Mutations in a minibinder against an Aquificaceae FeoA-like protein

The starting design was a 93-residue minibinder that lay edge to edge with a strand of its target, a ferrous iron transporter FeoA-like domain-containing protein from Aquificaceae.

Target sequence: MNMEALQLGQEFTVKHIRDKDNPIMRKLYAMGLKEGKRAKLLLKNGRVYLLRLNNSRLIIDRDLARFIEVA

Starting binder sequence: QKDLFLIAQIHPYKDKKDKDDVKYEYAVSGRSAAKIPPETAEAIVREAQPSAKKIEVEKEDDGLLEIRFSIKDPDEDVELYEKLSDRFKKLLQ

This is the structural model for those sequences.
């Protein structure tokens, strides 16, 4: 499913990341948001997604979340 | 415009004297982001988070602007992200 469909507090595995030619998507990938990784949606506030990934937290806009498929 | 994309990563420091500090990395992508002077980006960070220190600004040829800094007492991850995002959006309009 698309990351947009996650519910608050839901754990997920990254299945597929699209648009890797986009510099910002490559940066997210380099930050550790890549296929096979498990993460947790900590907060979903309007257009803002806060994720826990390993020992860090990532914040992304909904427009970027649409490129990320999760399970 | 839709060609402006914003992300942040927050890392806790784990192993040095400043154990309470967290590393904050903010990245801006978009056609106009490469035109932002580094001193302007630093000023925006200091305005949004006066406690920020060790501010580093890096520009990439592909239009990615990276800003890294340490903060001592983060109030909320999302609040700082939104403050920075609003300022960069206004600057690049």
């Amino acid at each position: 499913m698309n990351m947009e469909a996650l519910q608050l507090g839901q754990e997920f595995t990254v299945k597929h990341i699209r648009d890797k030619d986009n510099p910002i998507m490559r940066k997210l990938y380099a930050m550790g948001l890549k296929e096979g990784k498990r993460a947790k949606l900590l907060l979903k506030n309007g257009r803002v997604y806060l994720l826990r990934l390993n020992n860090s937290r990532l914040i992304i806009d909904r427009d970027l979340a649409r490129f990320i498929e999760v399970a | 415009q839709k060609d402006l994309f914003l992300i942040a990563q927050i890392h806790p420091y784990k192993d040095k004297k400043d154990k309470d500090d967290v590393k904050y990395e903010y990245a801006v992508s978009g056609r106009s982001a490469a035109k932002i002077p580094p001193e302007t980006a630093e000023a925006i960070v200091r305005e949004a988070q006066p406690s920020a220190k060790k501010i580093e600004v890096e520009k990439e040829d592909d239009g990615l602007l990276e800003i890294r800094f340490s903060i001592k007492d983060p109030d909320e991850d999302v609040e700082l992200y939104e403050k920075l995002s609003d300022r960069f959006k206004k600057l690049l309009q």

In the binder's first strand, Ala8 and Ile10 made backbone hydrogen bonds with target Ile59 and Arg57, while Ile7 sat against target Ile24, Lys27, Leu28, Met31 and Ile60. The binder's second helix laid Val78, Tyr81 and Glu82 over the target's sheet around Val48. Binder Glu25 and Glu66 formed salt bridges with target Lys27, and binder Asp77 with target Arg57.

All structures and outcomes here were computed by structure prediction, and none was measured. Every mutation was made in the binder, and each candidate was compared with the baseline, the best design up to that point.

1. When Ile10→Leu and Lys14→Gln were applied, predicted binding persisted essentially unchanged. Leu10 kept the backbone hydrogen bond and packing with target Arg57 but lost target Ile59. In the following loop, Gln14 gave up the lysine's contact with target Asn55. Binder Leu6 gained a backbone bond to target Asp61, which may have offset these losses. Neither mutation was retained.

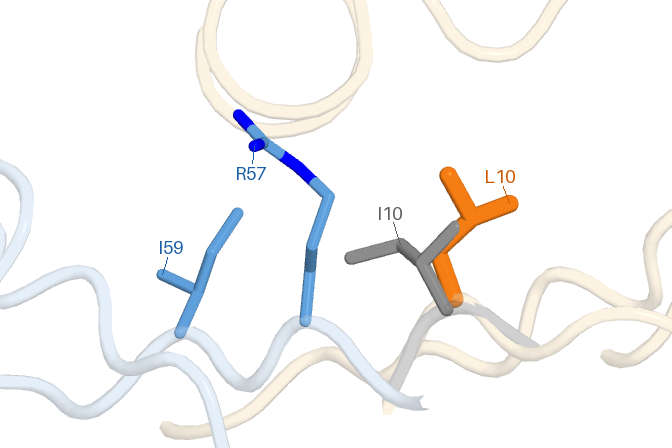
Ile10→Leu beside target Arg57 and Ile59, with the old side chain gray, the new one orange and target residues blue. Here and below, any dashes link polar atoms that lie close in one sampled model; the text counts only contacts that most of the models share.

2. According to the structural model, His11→Gln with Val78→Trp decreased binding. Gln11 rested on target Ser56 much as histidine had. The larger change was in the helix, where valine had fitted against target Val48 and Leu50 and tryptophan packed on target Leu43 instead. The indole was probably too bulky for the original site, although it was not tested alone. The baseline stood.

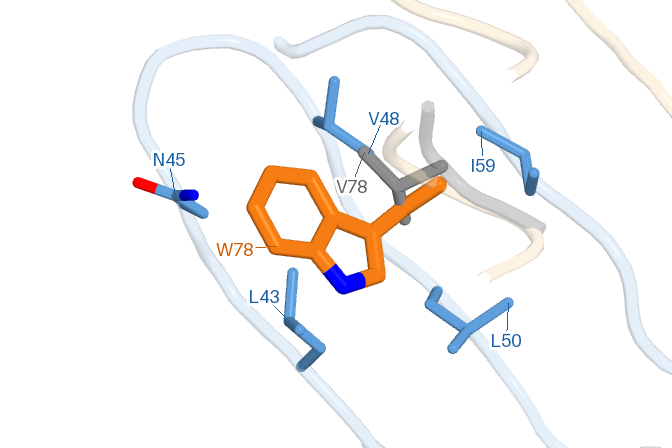
Val78→Trp among target Leu43, Val48 and Leu50.

3. After Tyr81→Leu and Glu82→Arg, the binder was predicted to bind far more loosely. Both original helix residues had covered target Val48. Leu81 reached only target Ile59, and Arg82 merely grazed target Asn45 and Arg47, the latter a like charge. Binder Val78 also lost target Val48 and Leu50, suggesting that the helix had lost much of its hydrophobic footing. The pair was discarded.

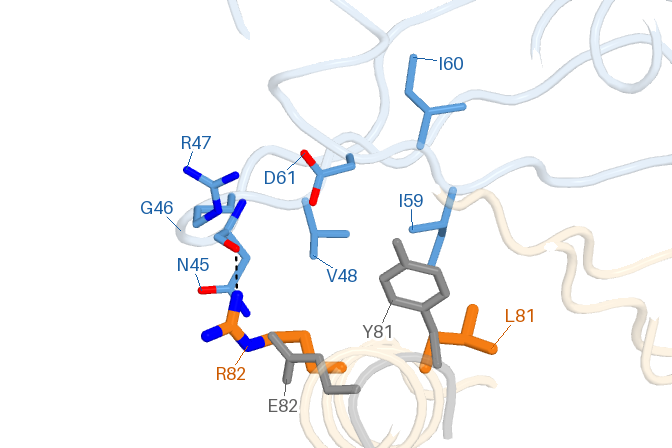
Tyr81→Leu and Glu82→Arg near target Arg47, Val48 and Ile59.

4. With His11→Asn, Lys14→Pro and Arg31→Glu, the modelled complex seemed about as tightly bound as before. Asn11 hydrogen-bonded to target Ser56, but binder Gln9 lost its own bond to that residue, perhaps an even exchange. Pro14 left target Asn55, and binder position 31 had no stable contact with either charge. The baseline was kept.

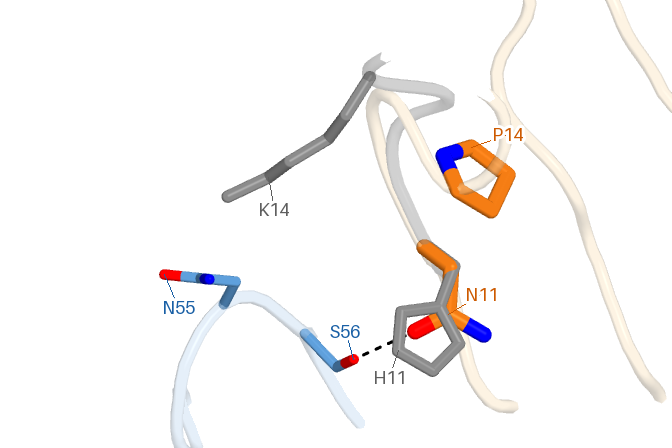
His11→Asn and Lys14→Pro beside target Asn55 and Ser56.

5. Carrying Leu6→Ala and Val78→Ile, the binder formed a predicted interaction that roughly matched the baseline's. Unlike tryptophan, Ile78 preserved the packing on target Val48 and Leu50 while adding Leu43, so a modestly larger branched side chain appeared to fit. Where leucine had only skimmed the surface, Ala6 touched target Ile24 and made a backbone bond to target Asp61, but binder Ile7 lost target Ile24 and Ile60. Neither mutation was adopted.

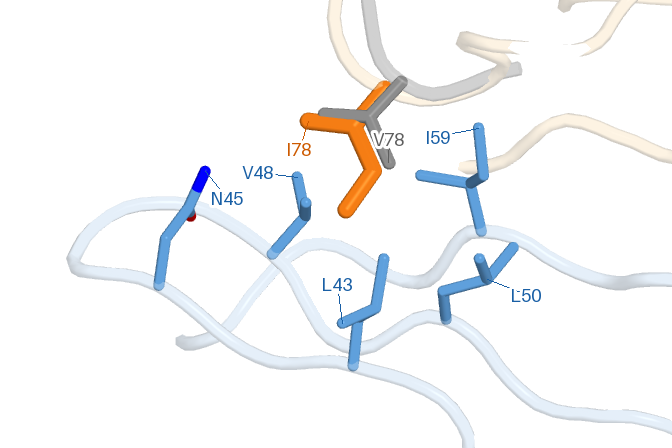
Val78→Ile against target Leu43, Val48 and Leu50.

6. For His11→Tyr, Asp62→Ile and Val78→Trp, the model expected binding to fall sharply. Trp78 again abandoned target Val48 and Leu50, this time for Leu43 and Asn45. Tyr11 stayed on target Ser56, while Ile62 scarcely reached target Pro23, against which the aspartate had packed. Binder Ile7 also lost target Met31, and binder Gln9 its bond to that residue's backbone. Disruption at several sites may explain the size of the drop, and the candidate was dropped.

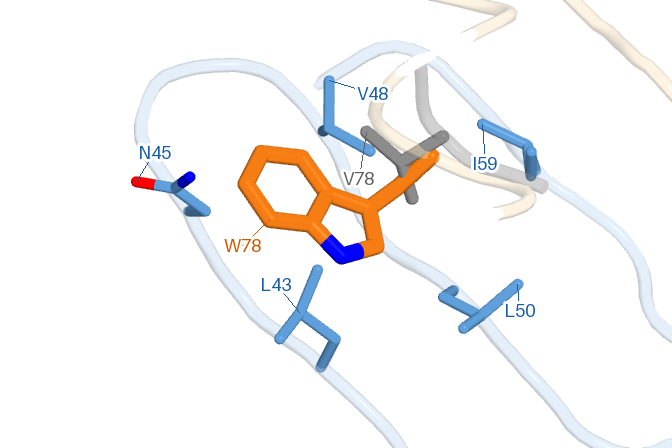
Val78→Trp with target Leu43, Asn45, Val48 and Leu50.

7. When Ala8→Pro and Ser29→Ala were applied, predicted binding weakened. Ala29 remained on target Ile24, but Pro8 lost the backbone hydrogen bond to target Ile59 and most of its contact there. Proline has no amide hydrogen to donate and fits poorly within a strand, making it the likelier cause. The adjacent binder Ile7 also lost target Lys27, Met31 and Ile60. The baseline was unchanged.

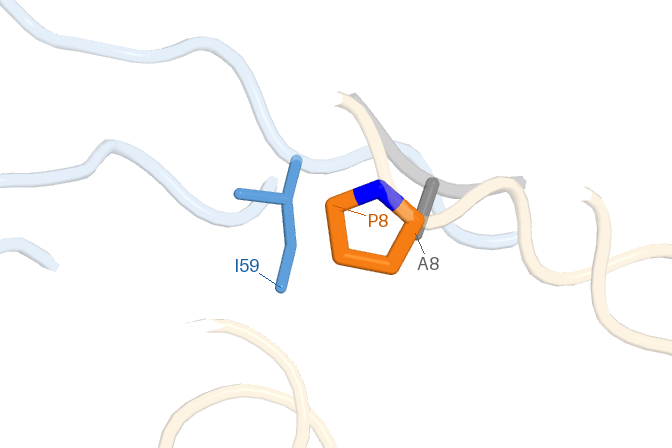
Ala8→Pro opposite target Ile59.

8. According to the structural model, Gln9→Lys, Glu25→Asp and Ala27→Pro together decreased binding greatly. The complex could not be placed reliably, so no new contacts could be read. Previously, Gln9 had engaged target Met31 and Ser56, Glu25 had paired with target Lys27, and Ala27 had lain at the margin of the interface. Proline may have distorted the binder's second strand, but the three effects could not be separated. None was retained from this candidate.

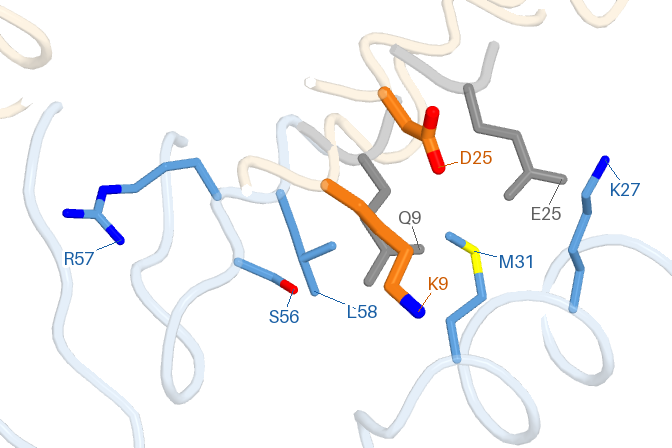
Gln9→Lys and Glu25→Asp with target Lys27, Met31 and Ser56.

9. After Phe5→Tyr and Tyr81→Leu, the binder was expected to bind more loosely. Tyr5 kept the phenylalanine's contact with target Leu64 but exchanged target Ile24 for Asp61 and Asp63. As in candidate 3, Leu81 touched target Ile59 without reaching Val48, and binder Glu82 lost Val48 too. The repetition suggested that the tyrosine ring at position 81 was useful for spanning both target residues. The pair was set aside.

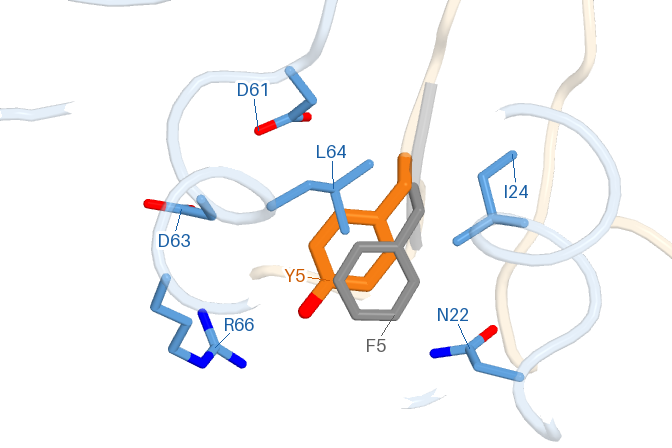
Phe5→Tyr near target Ile24, Asp61, Asp63 and Leu64.

10. With Ile7→Leu and Asp77→Tyr, the modelled complex seemed more loosely bound. Leu7 retained target Ile24, Leu28 and Met31 but traded Lys27 and Ile60 for Leu64. Tyr77 packed on target Arg57 in place of the salt bridge. Binder Asp3 paired with target Arg47 but also came close to the like-charged target Asp61. Either mutation could have been responsible, and both were discarded.

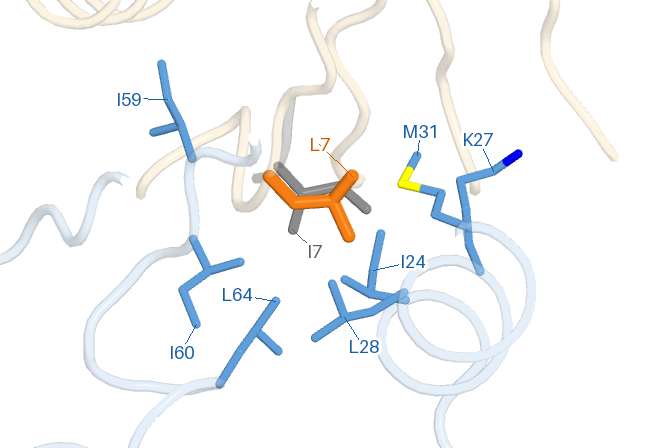
Ile7→Leu among target Ile24, Lys27, Leu28, Met31, Ile60 and Leu64.

11. Carrying Lys14→Pro and Ala43→Lys, the binder formed a predicted interaction comparable to the baseline's. Position 43, in the first helix, had no lasting target contact before or after. Pro14 again released target Asn55. Together with candidates 1 and 4, this suggested that the lysine's contact there contributed little. The starting design remained the baseline.

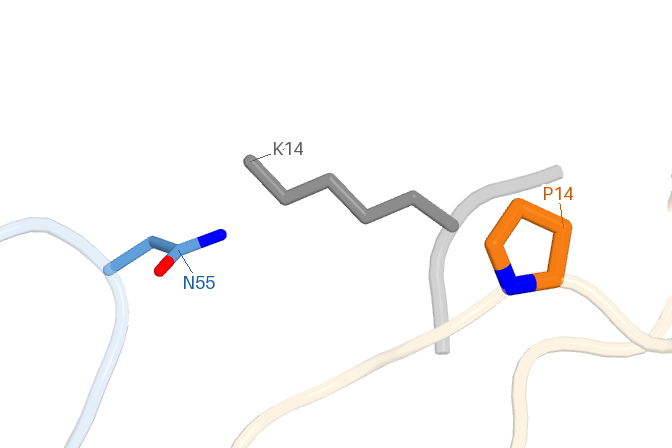
Lys14→Pro near target Asn55.

12. For His11→Thr and Ser29→Ala, the model expected binding to rise. Thr11 replaced histidine's packing on target Ser56 with a hydrogen bond, as binder Gln9 lost its bond there. Ala29 kept target Ile24. Threonine favors strands, and alanine suits a nonpolar neighbor, so either might have helped. The new bond alone was an incomplete explanation, since Asn11 had made one in candidate 4 without a gain. Both mutations entered the baseline.

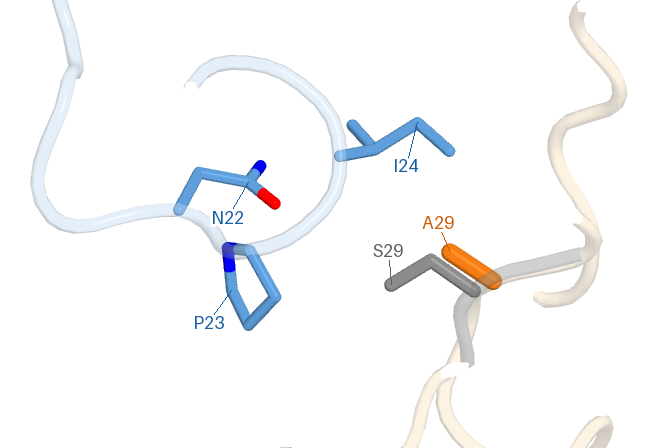
Ser29→Ala beside target Asn22, Pro23 and Ile24.

13. When Lys2→Tyr and Gln9→Thr were applied to this baseline, predicted binding weakened. Lys2 had rested against the acidic target Asp63, whereas Tyr2 found no steady partner. Thr9 still touched target Met31 but lost both the hydrogen bond to its backbone and the packing on target Leu58. Threonine was probably too short to span that site, although the lost lysine may also have mattered. Neither was kept.

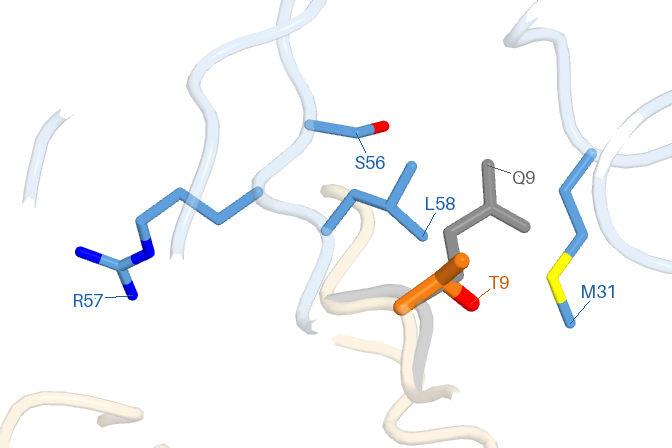
Gln9→Thr near target Met31 and Leu58.

14. According to the structural model, Phe5→Asn with Asp77→Ile increased binding. Ile77 gave up the salt bridge to target Arg57 and packed against both Arg57 and Ile59, plausibly extending the helix's hydrophobic contact. Asn5 kept target Leu64 without the phenylalanine's packing on Asp63, placing a small polar group near an acidic patch. The gain came despite binder Glu25 losing its salt bridge to target Lys27, and could not be assigned to either mutation alone. Both were carried forward.

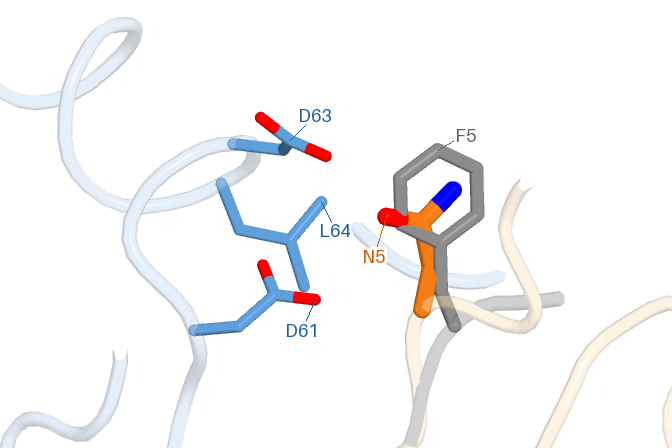
Phe5→Asn beside target Asp61, Asp63 and Leu64.

15. After Arg31→Leu and Glu82→Asn, the binder was predicted to bind much as before. Arg31 had only brushed target Asn22, Pro23 and Ile24, and Leu31 made no stable contact. The shorter Asn82 retained just a trace of the glutamate's packing on target Val48. Neither original side chain therefore appeared essential, and the baseline did not change.

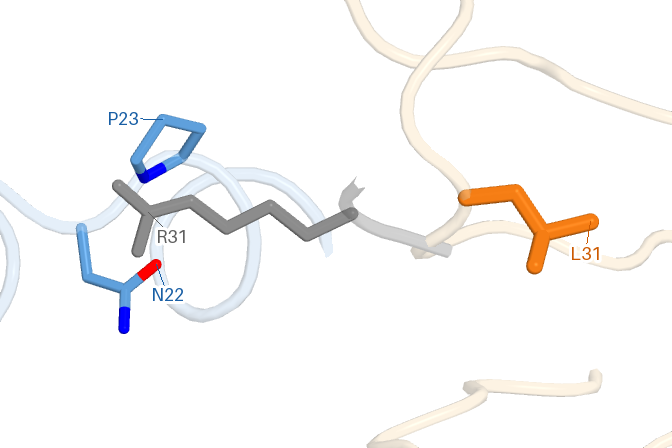
Arg31→Leu near target Asn22 and Pro23.

16. With Gln9→Lys, Arg31→Leu and Glu82→Asn, the modelled complex seemed more tightly bound. Leu31 and Asn82 behaved as in candidate 15, which isolated Lys9 as the helpful change in this background. Lysine kept the hydrogen bond to the backbone of target Met31 and the packing on Met31 and Leu58, and lay against target Ser56 instead of hydrogen-bonding to it. Its long aliphatic stem and terminal amine apparently suited this site, so the failure of candidate 8 more likely arose from the accompanying mutations. All three were carried forward.

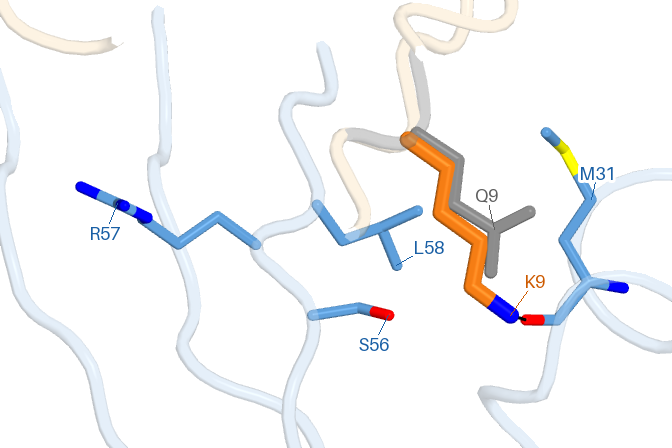
Gln9→Lys among target Met31, Ser56 and Leu58.

17. Carrying Pro74→Leu and Ser85→Lys, the binder formed a predicted interaction about equal to the baseline's. Leu74, like the loop proline it replaced, made only glancing contact with target Arg57. Lys85 formed a salt bridge to target Asp61 where serine had had no regular partner. This brought no evident gain, possibly because exposed charges already interact well with water. Neither mutation was adopted.

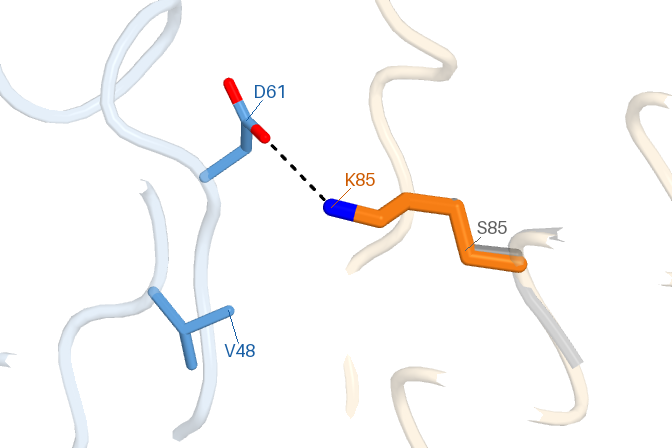
Ser85→Lys near target Val48 and Asp61.

The best design overall was candidate 16, which combined Phe5→Asn, Gln9→Lys, His11→Thr, Ser29→Ala, Arg31→Leu, Asp77→Ile and Glu82→Asn. Its interface was modelled with confidence, and its predicted binding was far better than that of the starting design.

Final binder sequence: QKDLNLIAKITPYKDKKDKDDVKYEYAVAGLSAAKIPPETAEAIVREAQPSAKKIEVEKEDDGLLEIRFSIKDPDEIVELYNKLSDRFKKLLQ

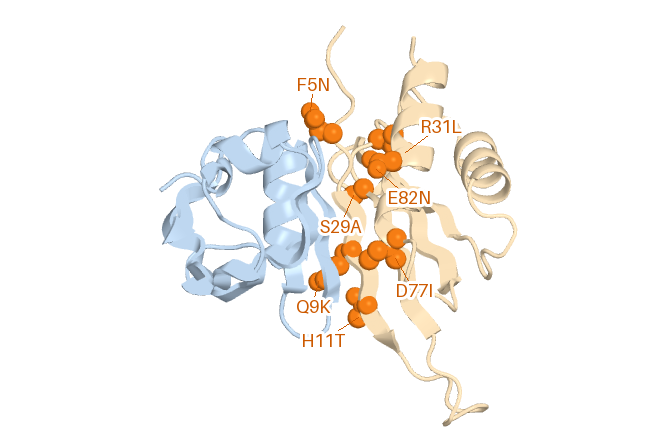
The final complex, with the target pale blue, the binder pale orange and side chains that differ from the start shown as orange spheres.

Overall, the predictions favored a binder that paired its backbone with target Arg57 and Ile59 through positions 8 and 10, with hydrophobic packing on either side. On one side, binder Ile7 lay against target Ile24, Leu28 and Met31. On the other, binder Ile77, Val78 and Tyr81 covered target Ile59, Leu50 and Val48, a surface that appeared to suit branched aliphatic residues at 77 and 78 and an aromatic ring at 81.

Position 9 favored a long donor, preferably lysine, able to reach the backbone of target Met31. The favored design also had small polar residues at the margins, with binder Thr11 hydrogen-bonded to target Ser56 and binder Asn5 to target Asp61 and Asp63, and it kept binder Glu66 paired with target Lys27.

Although they were only tested alongside other mutations, the predictions argued against proline at binder strand positions 8 and 27, a short side chain at 9, tryptophan at 78 and leucine at 81. Changes at binder positions 14, 31 and 43, and an added salt bridge from 85, appeared to offer little.